# Designing a minibinder against a cytokinin riboside 5'-monophosphate phosphoribohydrolase

The target, from Kickxellomycotina: MTSSNLVCVFCASHDSPDASYNEVANQLGELLAKSSYGLVYGGGGRGLMGRVARSVSSNKGDVLGIIPRALTRLEGCSEVGRTITVDSMHERKSLMNEHAMAFISLPGGFGTMEELLEITTWSQLSIHSKPVIVLNTNGFYDALKEFINKAVEAGFVQKENRDIIKFVDTPEEAIQAIKEYKAPNTRYGLNWGKEQV

The starting binder, 88 residues long: SADERIAEDIREFFRAAIFEVGISQEQATDVLSFLLRQRLGEPARPEGLAFDRELDAAAARYDEDDPEGFIEELVDLAMELIREERRR

Here is the predicted structure of the unmutated complex.
């Protein structure tokens, strides 16, 4: 198994009509590879996701796709890099989290939001303490930042957990944020320390 | 016993996750699957797939009026897999 400096990226499965979103995806992929990171992802070949994967690969970065068996025949799957085929969504989520040392979200739709919020909740539960970075291209995520602030003010999100997600404005800042990231403390955690399992 | 302590730790974790944090039954199964794989390593493929199917079935049986019953299903499934892995 190759060294696990893989970053998981969540983003849109289609291009934006605003080319700046598409170019940031290309730039992130290039910078990940040049910074000695690879990519772990769900295996899609279209849109921003495909741009990141191809950009990492063409800059000689490692690309690992984790693809459900039912989807292996779809156009664009397994286009670049290497793959692990899985037979359940539990396997897929487990392997993506296992291989990822950090998470970056680019702009996207509801699927991107679902993935971002899921791994944010996992950090809240202390399931991981890995970097959770949101690349806020063109201010795309300003409304999410505002929503989280309101959730904290209303008491639905503890103030410490606001810092699970680090918002950055550029790919360069995303790379730096990975290096500087400190997960907030949480009181939730499974303690299997000295207990036999 | 060690098993009773492990089961109680899992139970308390999922009570907090469900009642305080508010995760869904589907999220809870994803979390348990990950935590067990993280702690036990990847189970043999047939056993891991069987476990994942049982998790999905537990989520499908979720009764919003009996979340404690669901938590006990998760504990039972976890302890079954843990005991199986000890025999390996």
């Amino acid at each position: 198994m190759t060294s696990s400096n893989l970053v998981c990226v969540f983003c849109a499965s289609h291009d934006s009509p605003d080319a700046s979103y598409n170019e940031v995806a290309n730039q992130l992929g290039e910078l990940l590879a040049k910074s000695s990171y690879g990519l772990v992802y769900g295996g899609g070949g279209r849109g921003l996701m495909g741009r990141v994967a191809r950009s990492v690969s063409s800059n000689k970065g490692d690309v690992l796709g984790i693809i459900p068996r039912a989807l292996t025949r779809l156009e664009g799957c397994s286009e670049v890099g290497r793959t692990i085929t899985v037979d359940s969504m539990h396997e897929r989520k487990s392997l993506m989290n296992e291989h990822a040392m950090a998470f970056i979200s680019l702009p996207g739709g509801f699927g991107t939001m679902e993935e971002l919020l899921e791994i944010t909740t996992w950090s809240q539960l202390s399931i991981h303490s890995k970097p959770v970075i949101v690349l806020n291209t063109n201010g795309f995520y300003d409304a999410l930042k505002e929503f989280i602030n309101k959730a904290v003010e209303a008491g639905f999100v503890q103030k410490e957990n606001r810092d699970i997600i680090k918002f950055v404005d550029t790919p360069e800042e995303a790379i730096q944020a990975i290096k500087e990231y400190k997960a907030p403390n949480t009181r939730y955690g499974l303690n299997w320390g000295k207990e036999q399992v | 016993s060690a098993d009773e302590r492990i089961a109680e730790d899992i139970r308390e974790f999922f009570r907090a996750a469900i009642f305080e944090v508010g995760i869904s039954q589907e999220q809870a199964t994803d979390v348990l699957s990950f935590l067990l794989r993280q702690r036990l390593g990847e189970p043999a493929r047939p056993e891991g797939l069987a476990f994942d199917r049982e998790l999905d079935a537990a989520a499908a049986r979720y009764d919003e009026d009996d979340p404690e019953g669901f938590i006990e299903e998760l504990v039972d499934l976890a302890m079954e897999l843990i005991r199986e892995e000890r025999r390996r």

The target site combines a polar helical face (H90, E91, K93, S94, N97, E98), a hydrophobic patch (W122, L125, I127) and a loop carrying Y188, L190 and W192. Every structure and change in binding described here is computed, not measured. Each variant adds binder mutations to the template, the best design so far, and is compared with it.

## 1. D30N

Is binding predicted to be tighter or looser after D30N?

Result: Neither, really. In binder helix 2, D30 forms a salt bridge with target K93 but sits near the like-charged E118. Asparagine gives up the bridge, hydrogen-bonds to E118 and keeps the bond to H90. Gain and loss plausibly cancel, and the template stays.

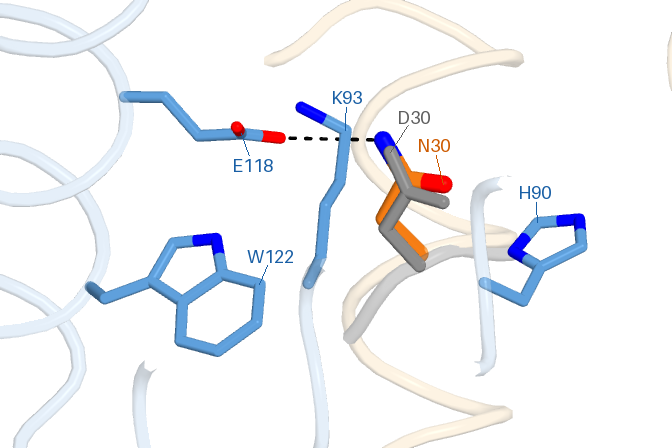
D30N beside target H90, K93 and E118, with the old side chain gray, the new one orange and the target blue. Dashes in these pictures mark polar contacts in a single prediction; some don't hold up in repeat predictions, and the text doesn't count them.

## 2. I6N, F34H, E42V, L49K

Does this variant improve predicted binding?

Result: No; it is neither better nor worse. Histidine keeps the packing of binder F34 and adds hydrogen bonds to target S94 and N97. However, N6 largely loses isoleucine's hold on the target's tail, and salt bridges to R187 and D87 disappear elsewhere. Binder K49 still rests on D87, and V42 makes no lasting contact. Nothing is kept.

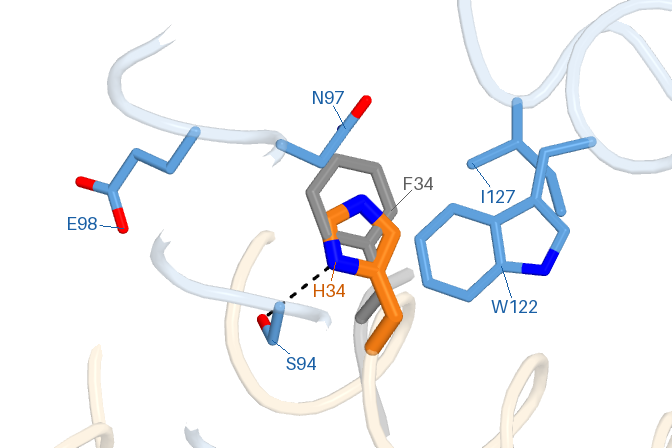
F34H among target S94, N97, W122 and I127.

## 3. T29Q

Is T29Q predicted to strengthen or weaken binding?

Result: Predicted to weaken it. Binder T29, in helix 2, only grazes target H90. The glutamine variant has no reliable modelled placement, so contacts cannot explain the loss.

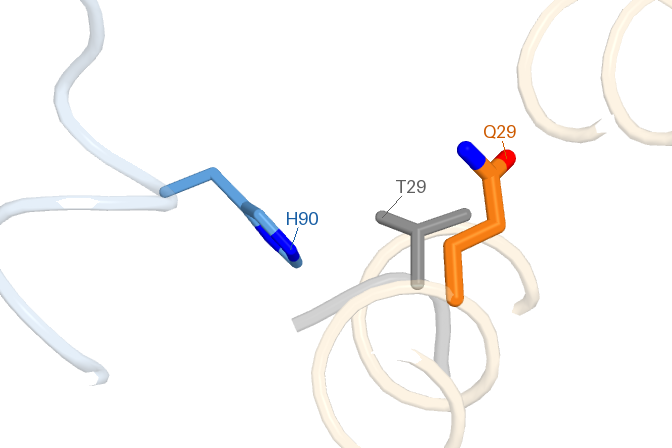
T29Q near target H90.

## 4. F34Q, E42P, L55F, I82V

Better, worse or a tie in predicted binding?

Result: Worse. Binder F34 loses the ring that lies against target W122 and I127, and I82, which touches V197, shrinks. The other two positions had little or no contact. With the resulting complex uncertain, no single mutation can be blamed.

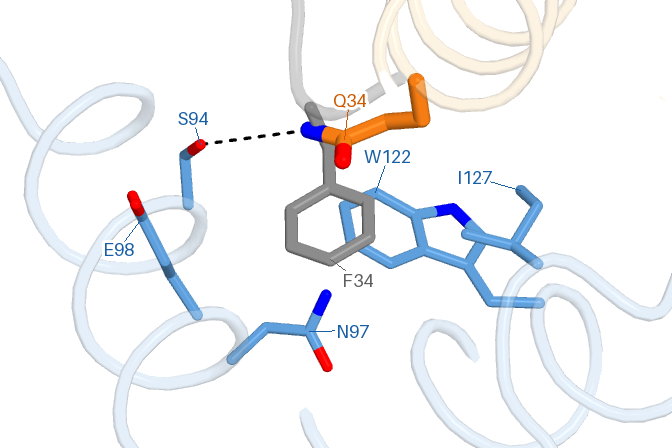
F34Q with target S94, N97, W122 and I127.

## 5. F13L, L55P

Tighter or looser predicted binding after F13L and L55P?

Result: Much looser, with no dependable pose. Binder F13 in helix 1 covers target L125, G189 and L190, and leucine offers less surface. L55 hardly reaches the target, but proline could disrupt helix 3. Either might be responsible.

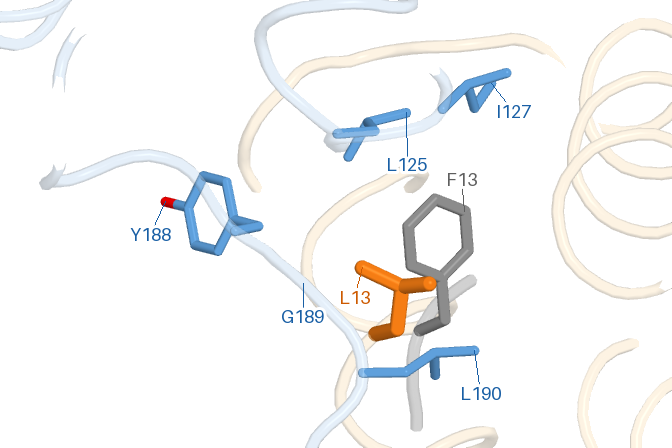
F13L by target L125, G189 and L190.

## 6. P43E

Does P43E represent an improvement in predicted binding?

Result: Yes, an improvement, and it enters the template. Neither residue at this binder loop position holds onto the target. Elsewhere, binder L35 gains packing on target W192, while L40 and I82 leave V197 and R39 loses its bond to the W192 backbone. Removing proline may let the loop settle differently, though the contacts give no direct explanation.

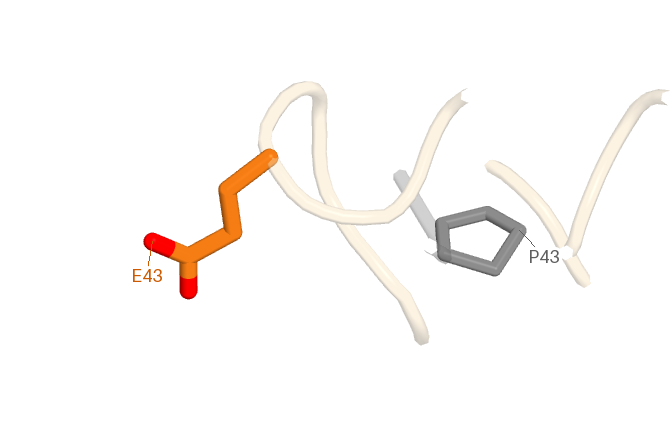
P43E, with the old binder laid onto the new pose and no target residue near enough to draw.

## 7. A44P

Should we expect A44P to strengthen or weaken binding?

Result: Neither; predicted binding stays about the same. The loop alanine has no lasting contact, and proline just brushes target E91. Binder D9 gains backbone hydrogen bonds to target N191 and W192, to no evident benefit. The template stands.

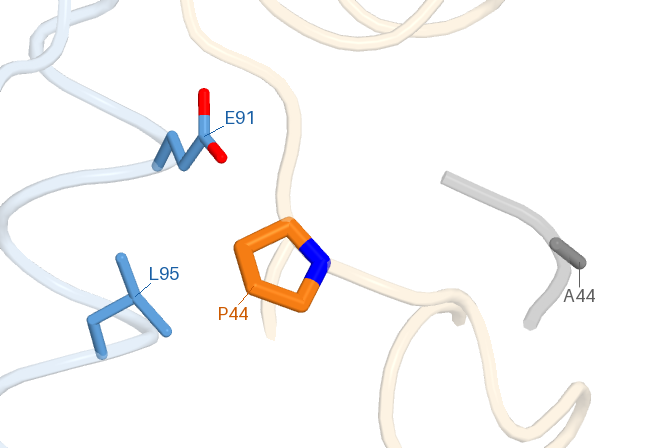
A44P near target E91 and L95, with the old binder laid onto the new pose.

## 8. F34H, R83Q

How does the prediction label this pair: better, worse or tie?

Result: Better, and both mutations are carried forward. Binder H34 again hydrogen-bonds to target S94 and N97, still packing on W122 though no longer on I127. A polar ring seems suited to this border between polar and hydrophobic surfaces. Position 83 in helix 4 makes no contact before or after, but the credit cannot be separated, and F34H was also part of the tie in variant 2.

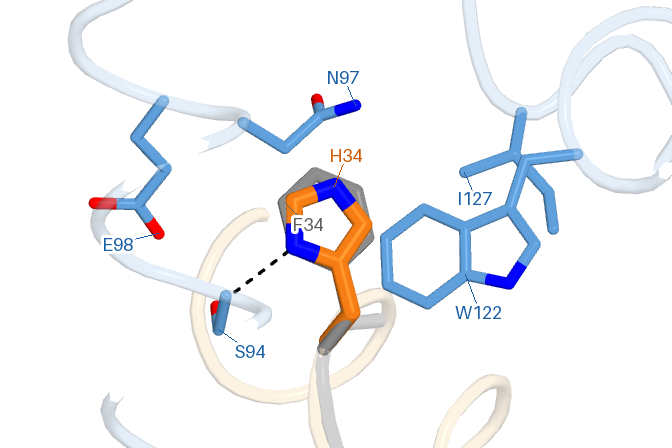
F34H facing target S94, N97 and W122.

## 9. E42S, E54A

Is modelled binding tighter or looser with these two mutations?

Result: Looser. Serine replaces an unengaged glutamate in the binder loop and hydrogen-bonds to target E98. Position 54 in helix 3 stays out of contact. The new bond looks helpful, so the contacts leave this loss unexplained.

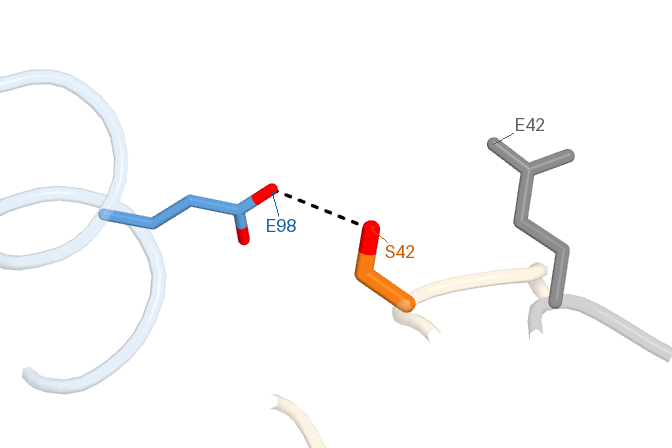
E42S beside target E98, with the old binder laid onto the new pose.

## 10. D9N

Does D9N improve predicted binding?

Result: No, a regression. In this template, binder D9 in helix 1 hydrogen-bonds to the backbone of target W192 and G193. Asparagine bonds to N191 instead, and binder L35 loses its packing on W192. A carboxylate, good at accepting bonds from backbone NH groups, probably holds this loop better.

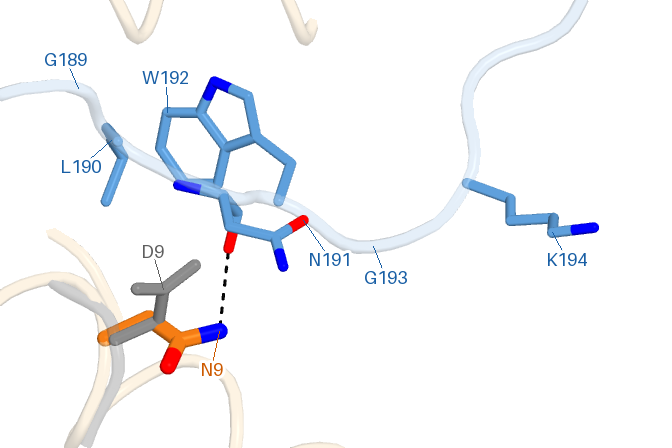
D9N against target N191, W192 and G193.

## 11. L35W

Is L35W predicted to strengthen or weaken binding?

Result: Predicted to weaken it. Binder L35 in helix 2 touches target I127 and W192; tryptophan keeps only W192. That target ring now meets binder F13, F14 and L32 but leaves I6, and D9 loses its bond to G193. The added bulk seems to reposition the target loop unfavorably.

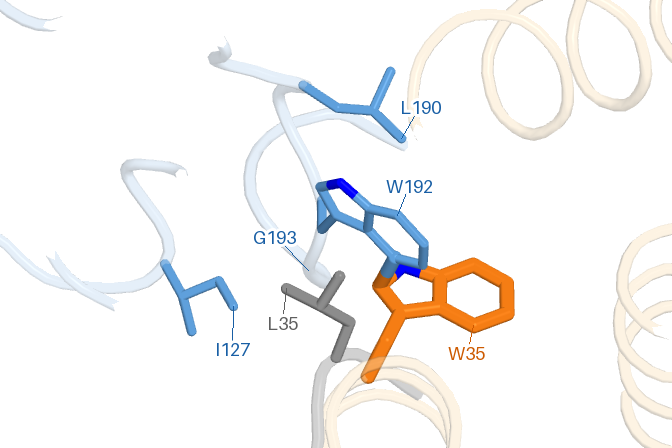
L35W with target I127, L190 and W192.

## 12. A17I, D30N, R39E, R86W

Is the predicted verdict better, worse or a tie?

Result: Far worse. Binder I17 adds target Y188 to its contact with L125, while neighboring V21 loses Q124. N30 repeats its earlier exchange, and W86 is unengaged. E39 gains a hydrogen bond to target W192, but binder E43 now lies near the like-charged E98. D30N alone was neutral on an earlier template, so crowding at 17 or added negative charge are likelier suspects.

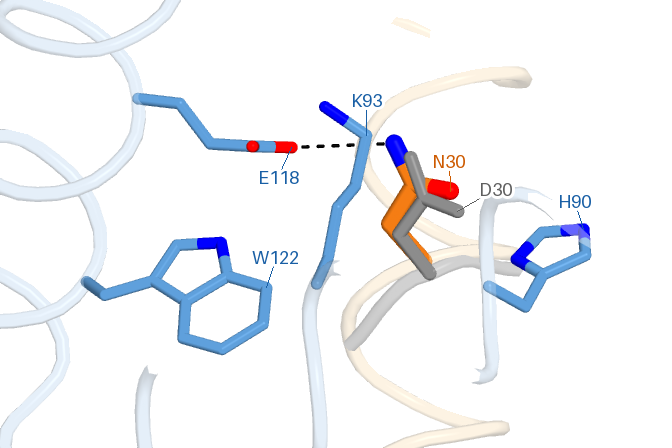
D30N among target H90, K93 and E118.

## 13. D9Y, F13Y, A16Y, V21Y

Tighter or looser predicted binding with these tyrosines in helix 1?

Result: Much looser. Binder Y9 loses aspartate's bonds to the target loop. Y13 trades packing on target L125 for a bond to its backbone. Y16 stays on target Y188, but Y21 leaves it, and binder E20 loses its hydrogen bond there. Together the rings may be too bulky for this face.

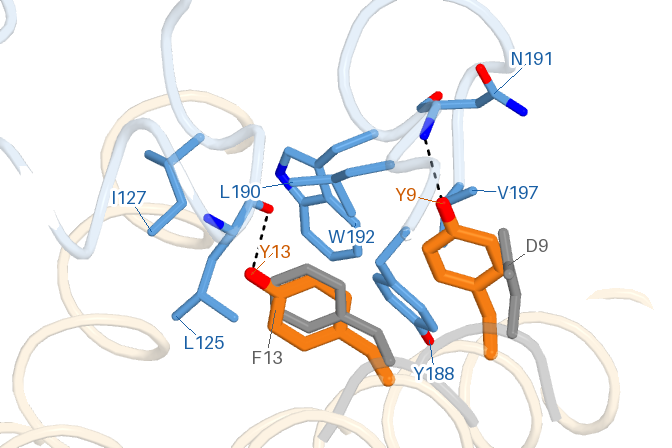
F13Y and D9Y near target L125, Y188, L190 and W192.

## 14. D9N, F13L, R37T, D52T

Does this set represent a predicted improvement?

Result: No, a large regression, and the binder cannot be placed with confidence. Each replaced residue had target partners: D9 the loop backbone, F13 the L125 patch, R37 the acidic E91, and D52 both S88 and H90. D9N is unfavorable alone; the others' shares are unknown.

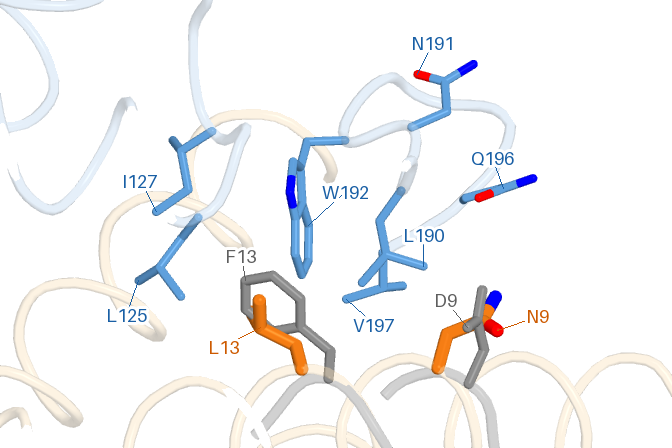
F13L and D9N near target L125, L190, N191 and W192.

## 15. E42S, G48Y, E54A, E80A

Is this variant expected to strengthen or weaken binding?

Result: Predicted to strengthen it, and all four mutations join the template. Binder S42 again bonds to target E98, while positions 48, 54 and 80 make no steady contact before or after. Since E42S with E54A lost on the same template, G48Y, E80A or both make the difference. Replacing glycine may steady helix 3, but the contacts do not show why.

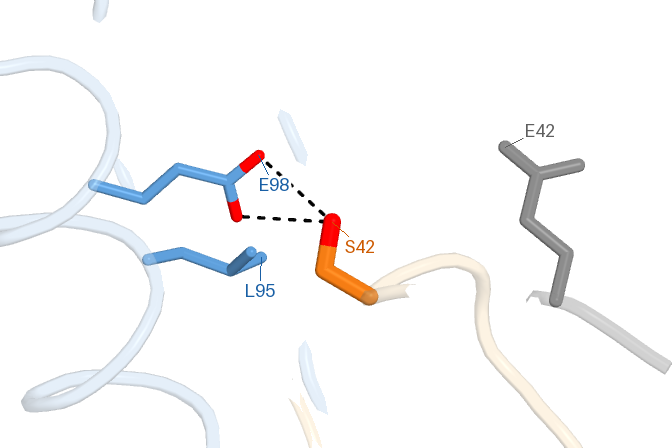
E42S near target L95 and E98, with the old binder laid onto the new pose.

## 16. I10M, D30E, V31I, L35I

Better, worse or a tie, as predicted, for these conservative swaps?

Result: Worse. Binder E30 keeps the salt bridge to target K93 but loses aspartate's hydrogen bond to H90. M10 and I31 keep their partners, and I35 adds I127 and L190. The lost bond is one possible cause, though it is not isolated.

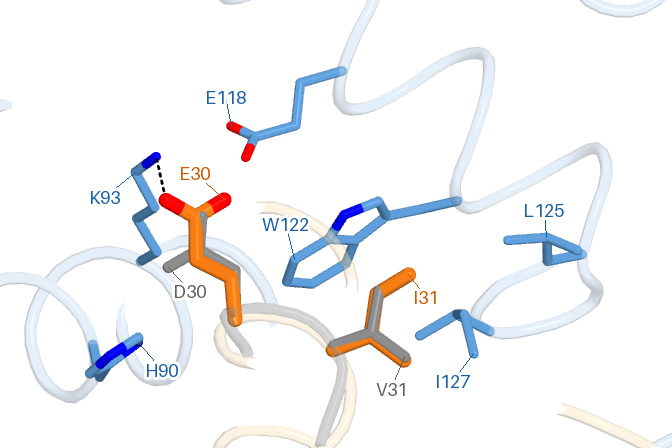
D30E and V31I with target H90, K93, W122 and I127.

## 17. R37E

Is computed binding tighter or looser after R37E?

Result: Much looser. Binder R37 in helix 2 lies against target E91. Glutamate gains a hydrogen bond to S94 but brings negative charge near E98, and binder S42 loses its bond to that residue. Repulsion from this acidic face is the likely cause.

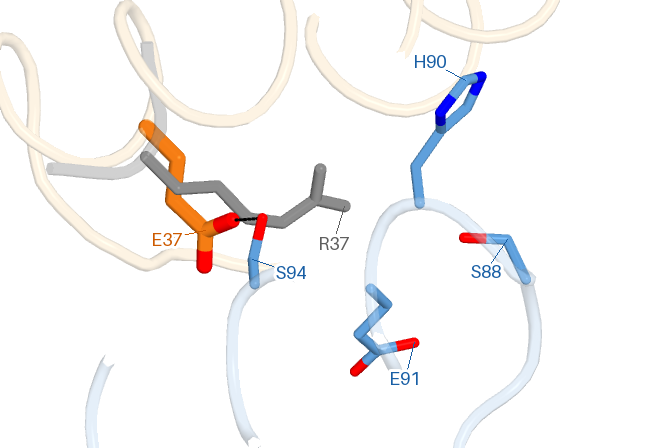
R37E near target E91 and S94.

## 18. S33A, H34Q

Does this pair improve predicted binding?

Result: No, a large regression. Binder A33 still packs on target H90. Q34 keeps histidine's partners and adds I127, yet binder V31 comes off W122. Both variants containing Q34 lose, hinting that a ring matters here, but neither tests it alone.

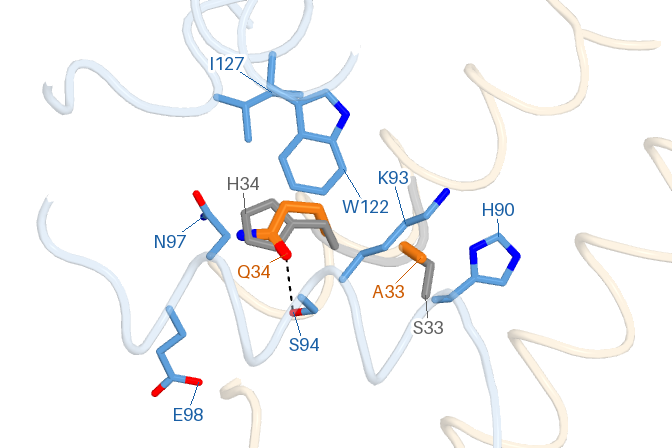
H34Q and S33A with target H90, S94, N97 and W122.

## What this target wants

The best design is variant 15, carrying F34H, E42S, P43E, G48Y, E54A, E80A and R83Q. It is predicted to bind far better than the start, with a confidently modelled interface.

Its sequence: SADERIAEDIREFFRAAIFEVGISQEQATDVLSHLLRQRLGSEARPEYLAFDRALDAAAARYDEDDPEGFIEELVDLAMALIQEERRR

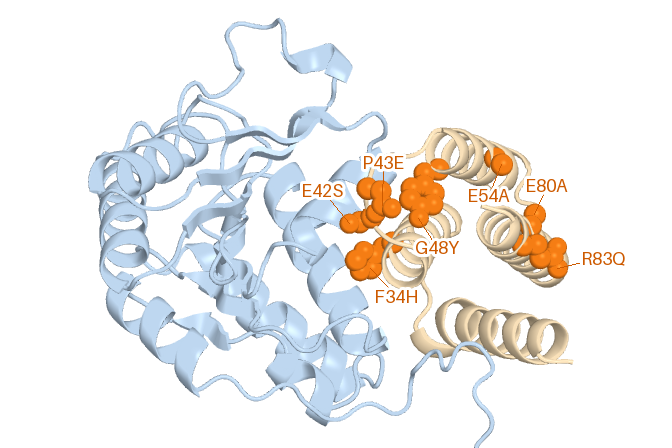
The final complex, target pale blue and binder pale orange, with side chains that differ from the start as orange spheres.

The predictions favor a hydrophobic core: binder F13, A17, V21 and V31 on the target's W122, L125 and I127 patch, and I6, I10, L35 and L36 around target W192. At binder position 34 they favor a ring, with histidine also able to bond to target S94.

Around that core, they favor aspartate at binder 9 and arginine at 37, beside the target's acidic face. Aspartate or asparagine serves at 30, and binder D52 and D56 retain their bonds to target S88 and H90. Positions without direct contact also matter, as P43E shows.

They disfavor negative charge at 37, tryptophan at 35, glutamine at 29 and a cluster of tyrosines on helix 1. An added hydrogen bond is not enough by itself: several variants gain one and still lose predicted binding.